The target was GTP-dependent dephospho-CoA kinase from Euryarchaeota.

Target sequence: MMLRLTEETRDLFKKHIGRVIKGEIPYPYIEFKKSYKNEFIISVGDVVTKNLIRVGIKPDLIVIDGKSMRTKKEEFETEGYEEIRIKNPPGTITDELWEAMKRMKQKQKIFIEGEEDLASLPAILFAPPGALIIYGIPGEGIEIIEANENNKKIVRESIEKMEVKK

Starting minibinder sequence: QKYTESELDRILDRLKARFFSLKDQIEAIRASGDGSAAARARERELERQAERVAPAIKKTLLEIWEVAQ

Modelled complex:
């Protein structure tokens, strides 16, 4: 079973619900670091994960698909993380992704066979209160979403609007 | 809390099994190539039933999340 994006849930993705830091790499990550207070971090995306590590911030949970990690050096930067590999087709949240987020731990890497584009939804939902979910906005910068009660409610409403697929 | 996480997991499994059974029956009609009014009516009824099960699946997923908090 999987949840699939609809036109209605696509509109929810167009509106940013977190802090947006615009600019070219490395500026958004330097700016984020100024306010970082050692919160639990879920990084979603290869570029975000790489650049957080480069500014000296190690995410607690890494969600990547390996498509932007082109060298062994980049793969080495995530050493020390316990890896699980899951399947997640584009525009979906599979049972595997849902369960991985439900059982999330620190020092964990979720390697996605497919696309991680919707991974932020279950990440926000299952994250410890006050955790930060960080992902890239292509061509713009990064978005930082706090896993607070209000944002978990917004994600819950989004899940209710997704299509159930076999 | 009305149900335990274990009870909700079992409820979810039964709802998924029903949803998959309905989807398999719809696919079998579509694959048969039967374009009769009876086949189309049966397909529409099965789709309506699957549409009623889907909200229950999502509600149960979110209930499991609430219990686990």

All structures and binding outcomes described here were predicted computationally rather than measured.

## Mutant 1: L61->M

L61->M changed a leucine in the binder's second helix that rested against target W98. The mutant ranked better and became the parent sequence. Methionine kept that contact and also reached target M1 and L3, probably because its longer, flexible side chain fitted this hydrophobic patch more fully.

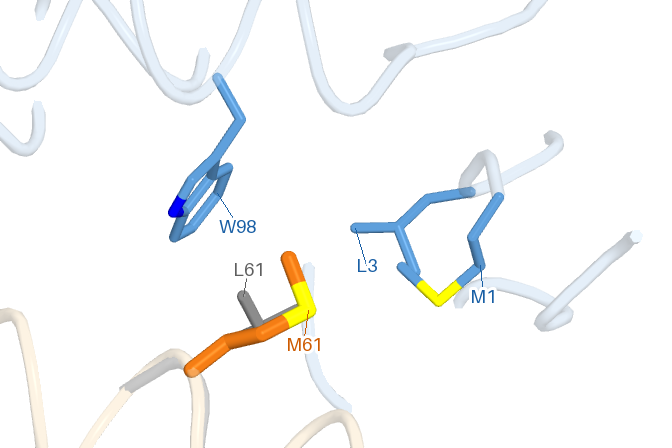
L61->M beside target M1, L3 and W98, with the old side chain in gray, the new one in orange and target residues in blue. Each close-up shows one of several predicted models, with close polar atoms joined by dashes; the description keeps to bonds found in a majority of the models.

## Mutant 2: A54->G

A54->G removed a helix 2 methyl group that touched target V164. The substitution was predicted to be neutral and was not kept. Glycine only grazed V164, suggesting that this small contact contributed little.

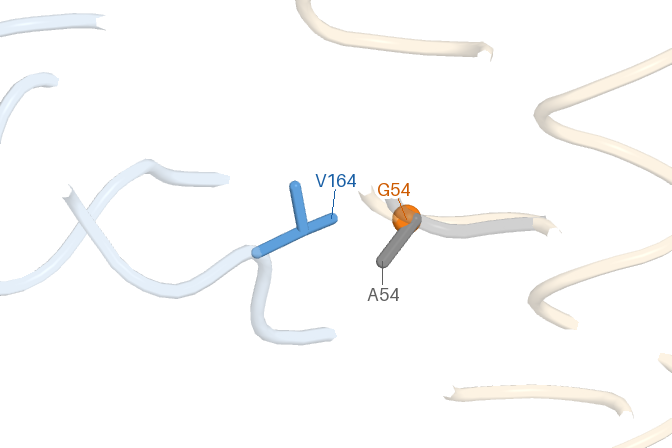
A54->G next to target V164.

## Mutant 3: M61->I and L62->V

M61->I and L62->V altered neighbors in helix 2, the first contacting target M1, L3 and W98, the second target R156, I159 and E160. Predicted affinity decreased sharply. The binder could not be placed reliably. Both new residues branch close to the backbone, which may have cost reach and helix stability, but their effects were not separated.

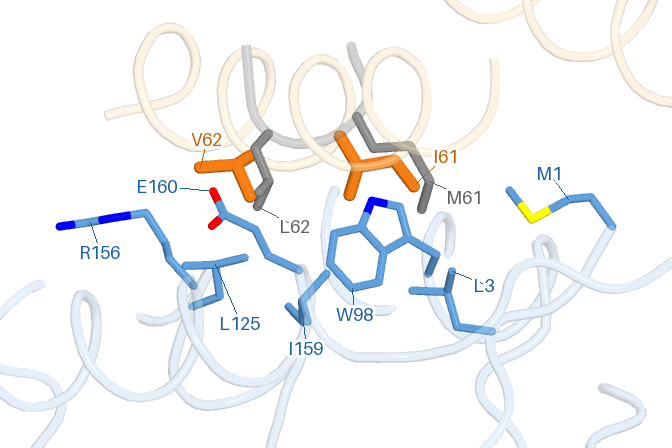
M61->I and L62->V with target M1, L3, W98, L125, R156, I159 and E160.

## Mutant 4: W65->I

W65->I replaced a tryptophan late in helix 2 that lay against target L125, F126, K152 and R156 and hydrogen-bonded to the L125 backbone. The mutant ranked about level with the parent sequence, which was retained. Isoleucine lost the hydrogen bond but touched target W98, L125 and F126, while binder D9 gained a salt bridge to target K102. Gains and losses may have balanced.

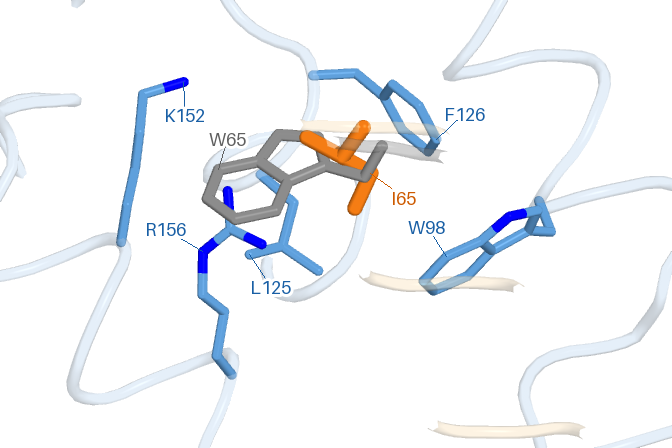
W65->I among target W98, L125, F126, K152 and R156.

## Mutant 5: F20->W and D24->W

F20->W and D24->W were made in helix 1, where F20 touched target M1 and K166, and D24 formed a salt bridge with that lysine. The pair came out behind in the prediction. W20 contacted only K166, W24 scarcely reached it, and binder M61 lost contact with target M1. The missing charge pair or the added bulk could have been responsible.

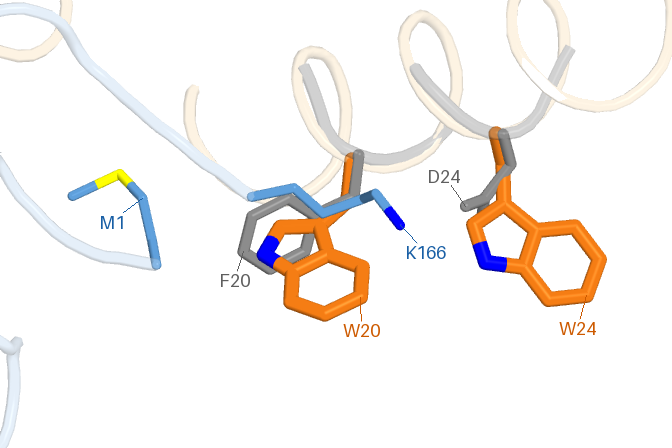
F20->W and D24->W near target M1 and K166.

## Mutant 6: K16->R and W65->N

K16->R changed a helix 1 lysine that touched target M1 and paired with target D95, while W65->N removed the ring lying against target L125, F126, K152 and R156. The mutant ranked worse.

Arginine kept both partners. Asparagine retained L125, F126 and the backbone hydrogen bond, but not K152 or R156. Binder E5, D9 and I64 gained contacts with target K102, whereas binder M61 lost target M1 and binder E66 lost its salt bridge to target R156. A looser hold on R156 may have contributed, although neither substitution was tested alone.

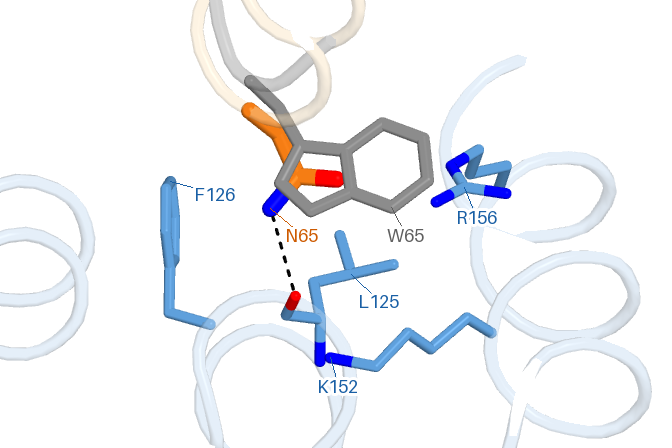
W65->N with target L125, F126, K152 and R156.

## Mutant 7: K16->R and K23->R

K16->R and K23->R exchanged two helix 1 lysines, one engaging target M1 and D95, the other just brushing target K166. Together they were predicted to be strongly deleterious. Yet R16 kept its partners, R23 settled against K166, and binder D9 and E27 gained salt bridges to target K102 and K166, respectively. These contacts did not explain the decline.

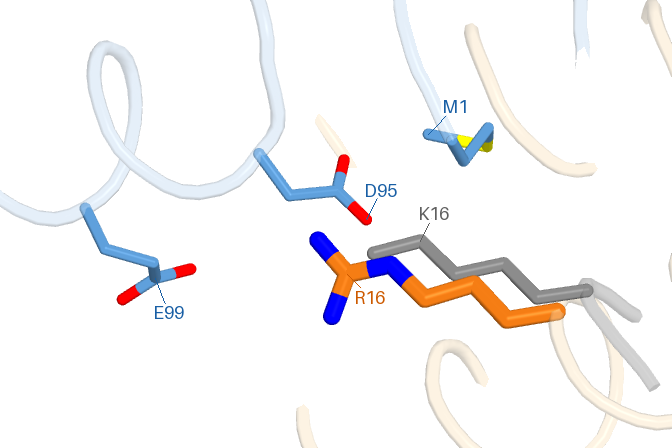
K16->R beside target M1, D95 and E99.

## Mutant 8: K16->R and D24->L

K16->R, at the position facing target M1 and D95, was combined with D24->L, at the aspartate paired with target K166. Predicted affinity decreased. R16 added a salt bridge to target E99, while L24 touched K166 without pairing with its charge. Binder E5 and D9 gained contacts with target K102, and target M1 met binder F19 instead of F20 and M61. Either substitution could have been at fault, though every mutant carrying R16 had fallen behind.

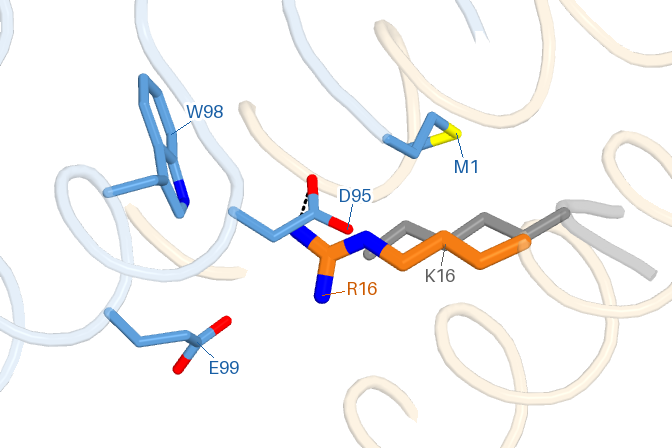
K16->R with target M1, D95, W98 and E99.

## Mutant 9: D13->A and F20->I

In helix 1, D13->A changed a residue with no consistent target contact, and F20->I removed the ring touching target M1 and K166. The mutant came out ahead in the prediction, and both substitutions were carried forward.

A13 likewise had no lasting partner, and I20 touched only M1. Binder E27 gained a salt bridge to target K166, while binder M61 lost target M1. Alanine may have stabilized the helix, or the smaller residue at position 20 may have freed K166 to pair with E27.

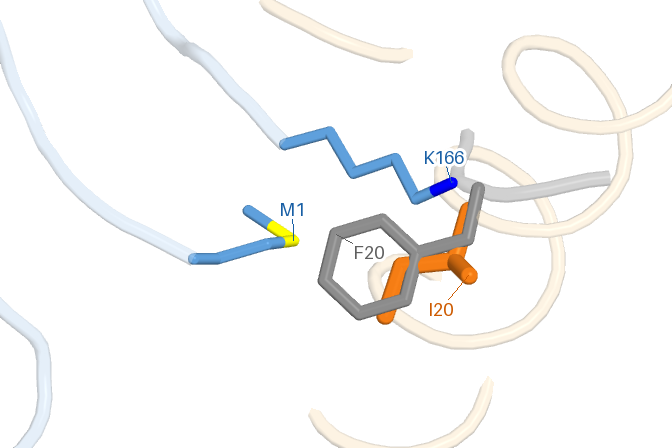
F20->I near target M1 and K166.

## Mutant 10: F19->L and L62->K

F19->L replaced a helix 1 ring lying on target M1, V164 and K165, and L62->K replaced the leucine against target R156, I159 and E160. The mutant ranked far worse. No dependable binding arrangement emerged. Leucine may have covered too little surface, or lysine may have been ill suited to hydrophobic I159 and positively charged R156.

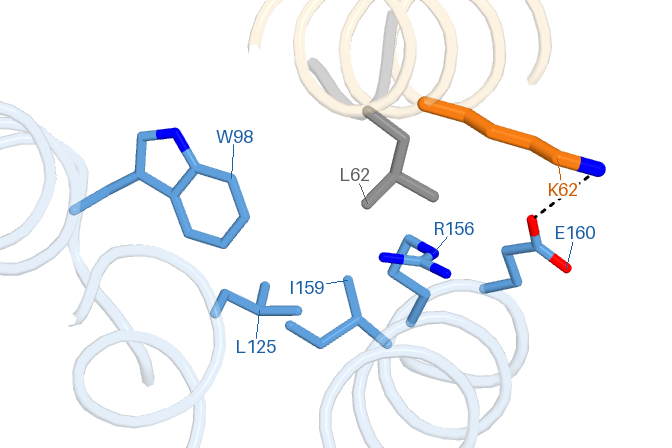
L62->K with target W98, L125, R156, I159 and E160.

## Mutant 11: K16->M

K16->M removed the charge of the lysine that touched target M1 and formed a salt bridge with target D95. A large decrease in predicted affinity followed. Methionine touched both residues but could not supply the salt bridge, the likeliest cause. Elsewhere, binder E5 and I64 leaned on target K102, and binder D9 approached the similarly charged target E99.

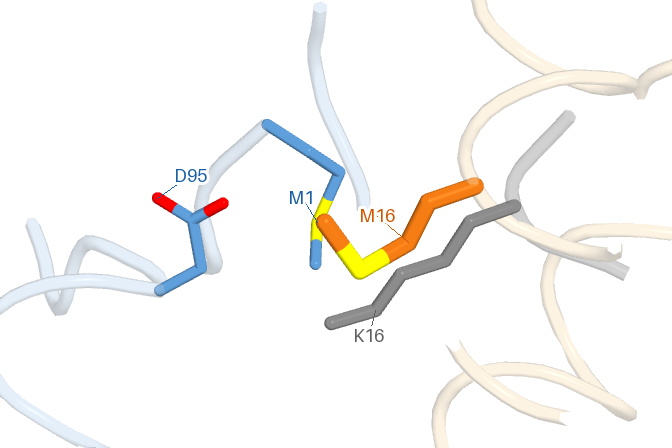
K16->M beside target M1 and D95.

## Mutant 12: D9->E and W65->Q

D9->E lengthened a helix 1 acid paired with target K102, and W65->Q replaced the tryptophan contacting target L125, F126, K152 and R156. Predicted affinity increased, making this the parent sequence.

E9 kept the salt bridge, although it lay near negatively charged target E99. Q65 preserved the contacts with L125 and F126 and the hydrogen bond to the L125 backbone, and added a hydrogen bond to R156. That bond plausibly helped, but a contribution from E9 could not be excluded.

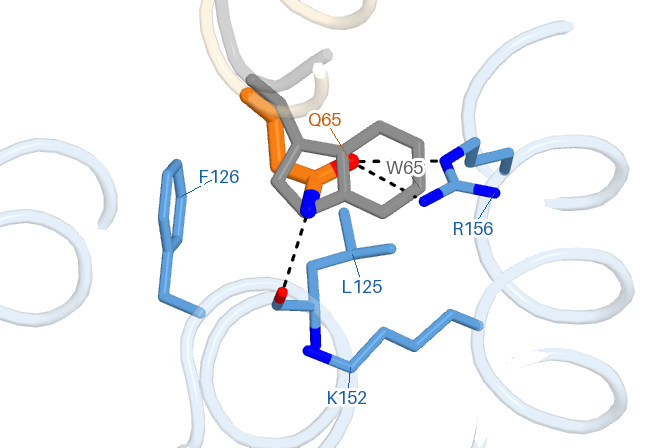
W65->Q among target L125, F126, K152 and R156.

## Mutant 13: E5->L and E27->D

E5->L and E27->D altered helix 1 glutamates that formed salt bridges with target K102 and K166, respectively. The mutant came out far behind in the prediction. Its position on the target was uncertain. Removing one charge and shortening the other side chain may have loosened both ends of the helix from the target.

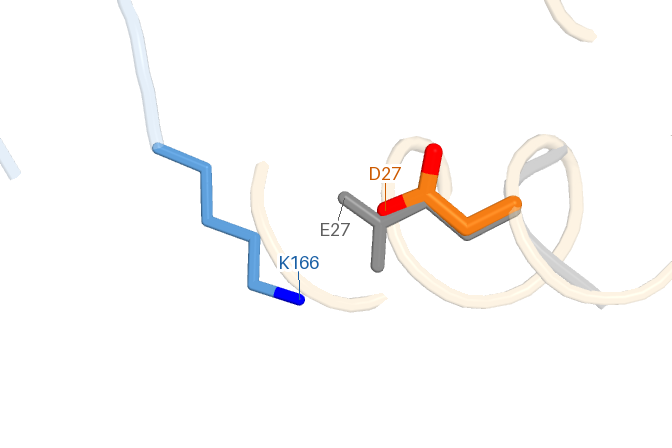
E27->D near target K166, with the mutant superimposed on the pose of the parent sequence.

## Mutant 14: Q65->L

Q65->L replaced the glutamine that touched target L125 and F126 and hydrogen-bonded to target R156 and the L125 backbone. The substitution was predicted to be deleterious. Leucine touched all three residues without those hydrogen bonds, and binder E66 no longer packed against R156. Polar bonding therefore seemed to give glutamine an edge, even though isoleucine had earlier matched tryptophan.

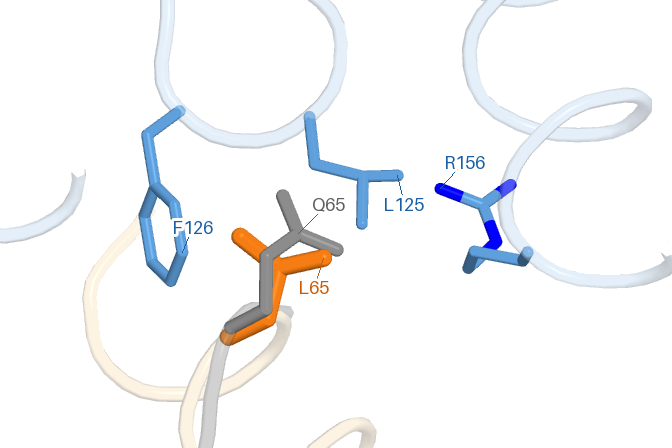
Q65->L with target L125, F126 and R156.

## Mutant 15: F19->I and D24->N

F19->I removed the ring on target M1, V164 and K165, while D24->N neutralized an acid paired with target K166. Predicted affinity fell steeply. The binder adopted a different pose, in which neither new residue held a consistent contact. Loss of the aromatic packing, the salt bridge or both probably undermined the original arrangement.

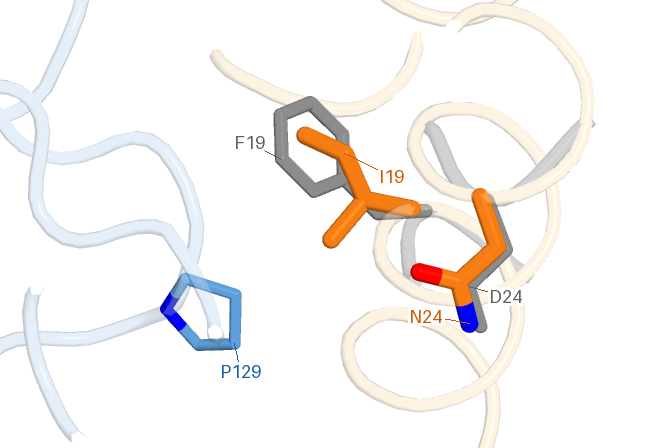
F19->I and D24->N with target P129, the parent binder being superimposed on the new pose.

## Mutant 16: L62->N and E66->D

In helix 2, L62->N replaced the leucine against target R156, I159 and E160, and E66->D shortened the glutamate that lay along R156 and paired with its charge. This mutant ranked much worse. The binder docked differently, with N62 touching target Q106 and D66 lacking a stable partner. Losing the leucine's hydrophobic fit would be consistent with the other substitutions at position 62, though none was made alone.

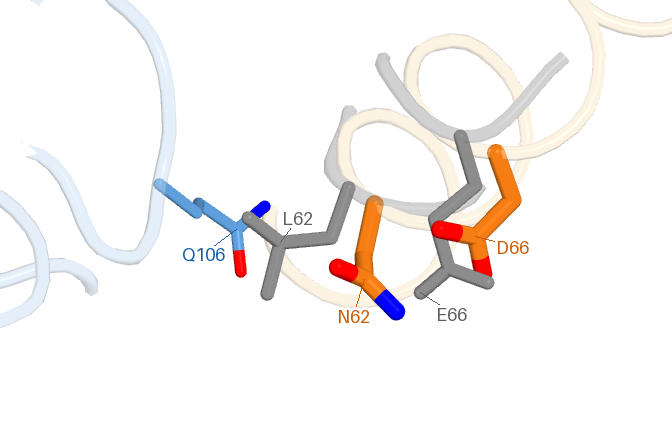
L62->N and E66->D with target Q106, the parent binder being overlaid on the new pose.

## Final design and target preferences

Mutant 12 was the best design overall, carrying D9->E, D13->A, F20->I, L61->M and W65->Q. It ranked far better than the starting sequence, and its interface was predicted with confidence.

Final sequence: QKYTESELERILARLKARFISLKDQIEAIRASGDGSAAARARERELERQAERVAPAIKKTMLEIQEVAQ

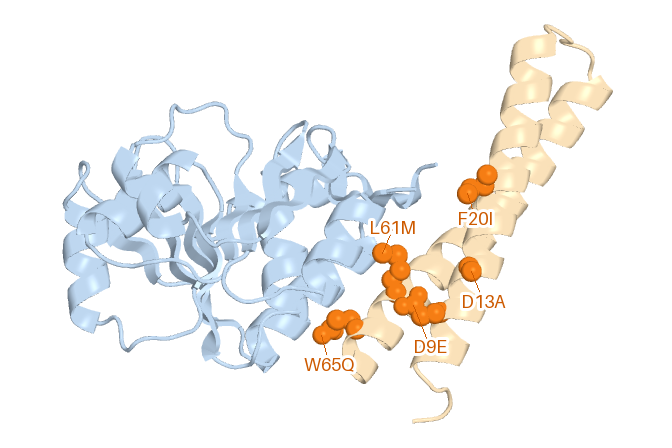
The final complex, with the target in pale blue, the binder in pale orange and side chains that differ from the start as orange spheres.

On binder helix 2, the predictions favored a hydrophobic center: methionine at 61 against target L3 and W98, and leucine at 62 against target R156, I159 and E160. At 65 they preferred glutamine, able to hydrogen-bond to the target L125 backbone and R156, over leucine. Binder E66 also paired with R156. Binder I57 and K58 touched target V164, and K58 hydrogen-bonded to the target backbone at E160 and M162, but neither was varied.

On helix 1, the predictions favored lysine at 16 opposite target D95, and apparently phenylalanine at 19 and isoleucine at 20 around target M1. The best design also placed acids at 5 and 9 facing target K102, and at 24 and 27 facing target K166.

The clearest change to avoid was loss of the charge at binder position 16. Evidence from paired substitutions, and thus less certain, also argued against arginine at 16, smaller aliphatic residues at 19, tryptophans at 20 and 24, β-branched residues at 61 and 62, polar residues at 62, and neutralizing or shortening the interface acids.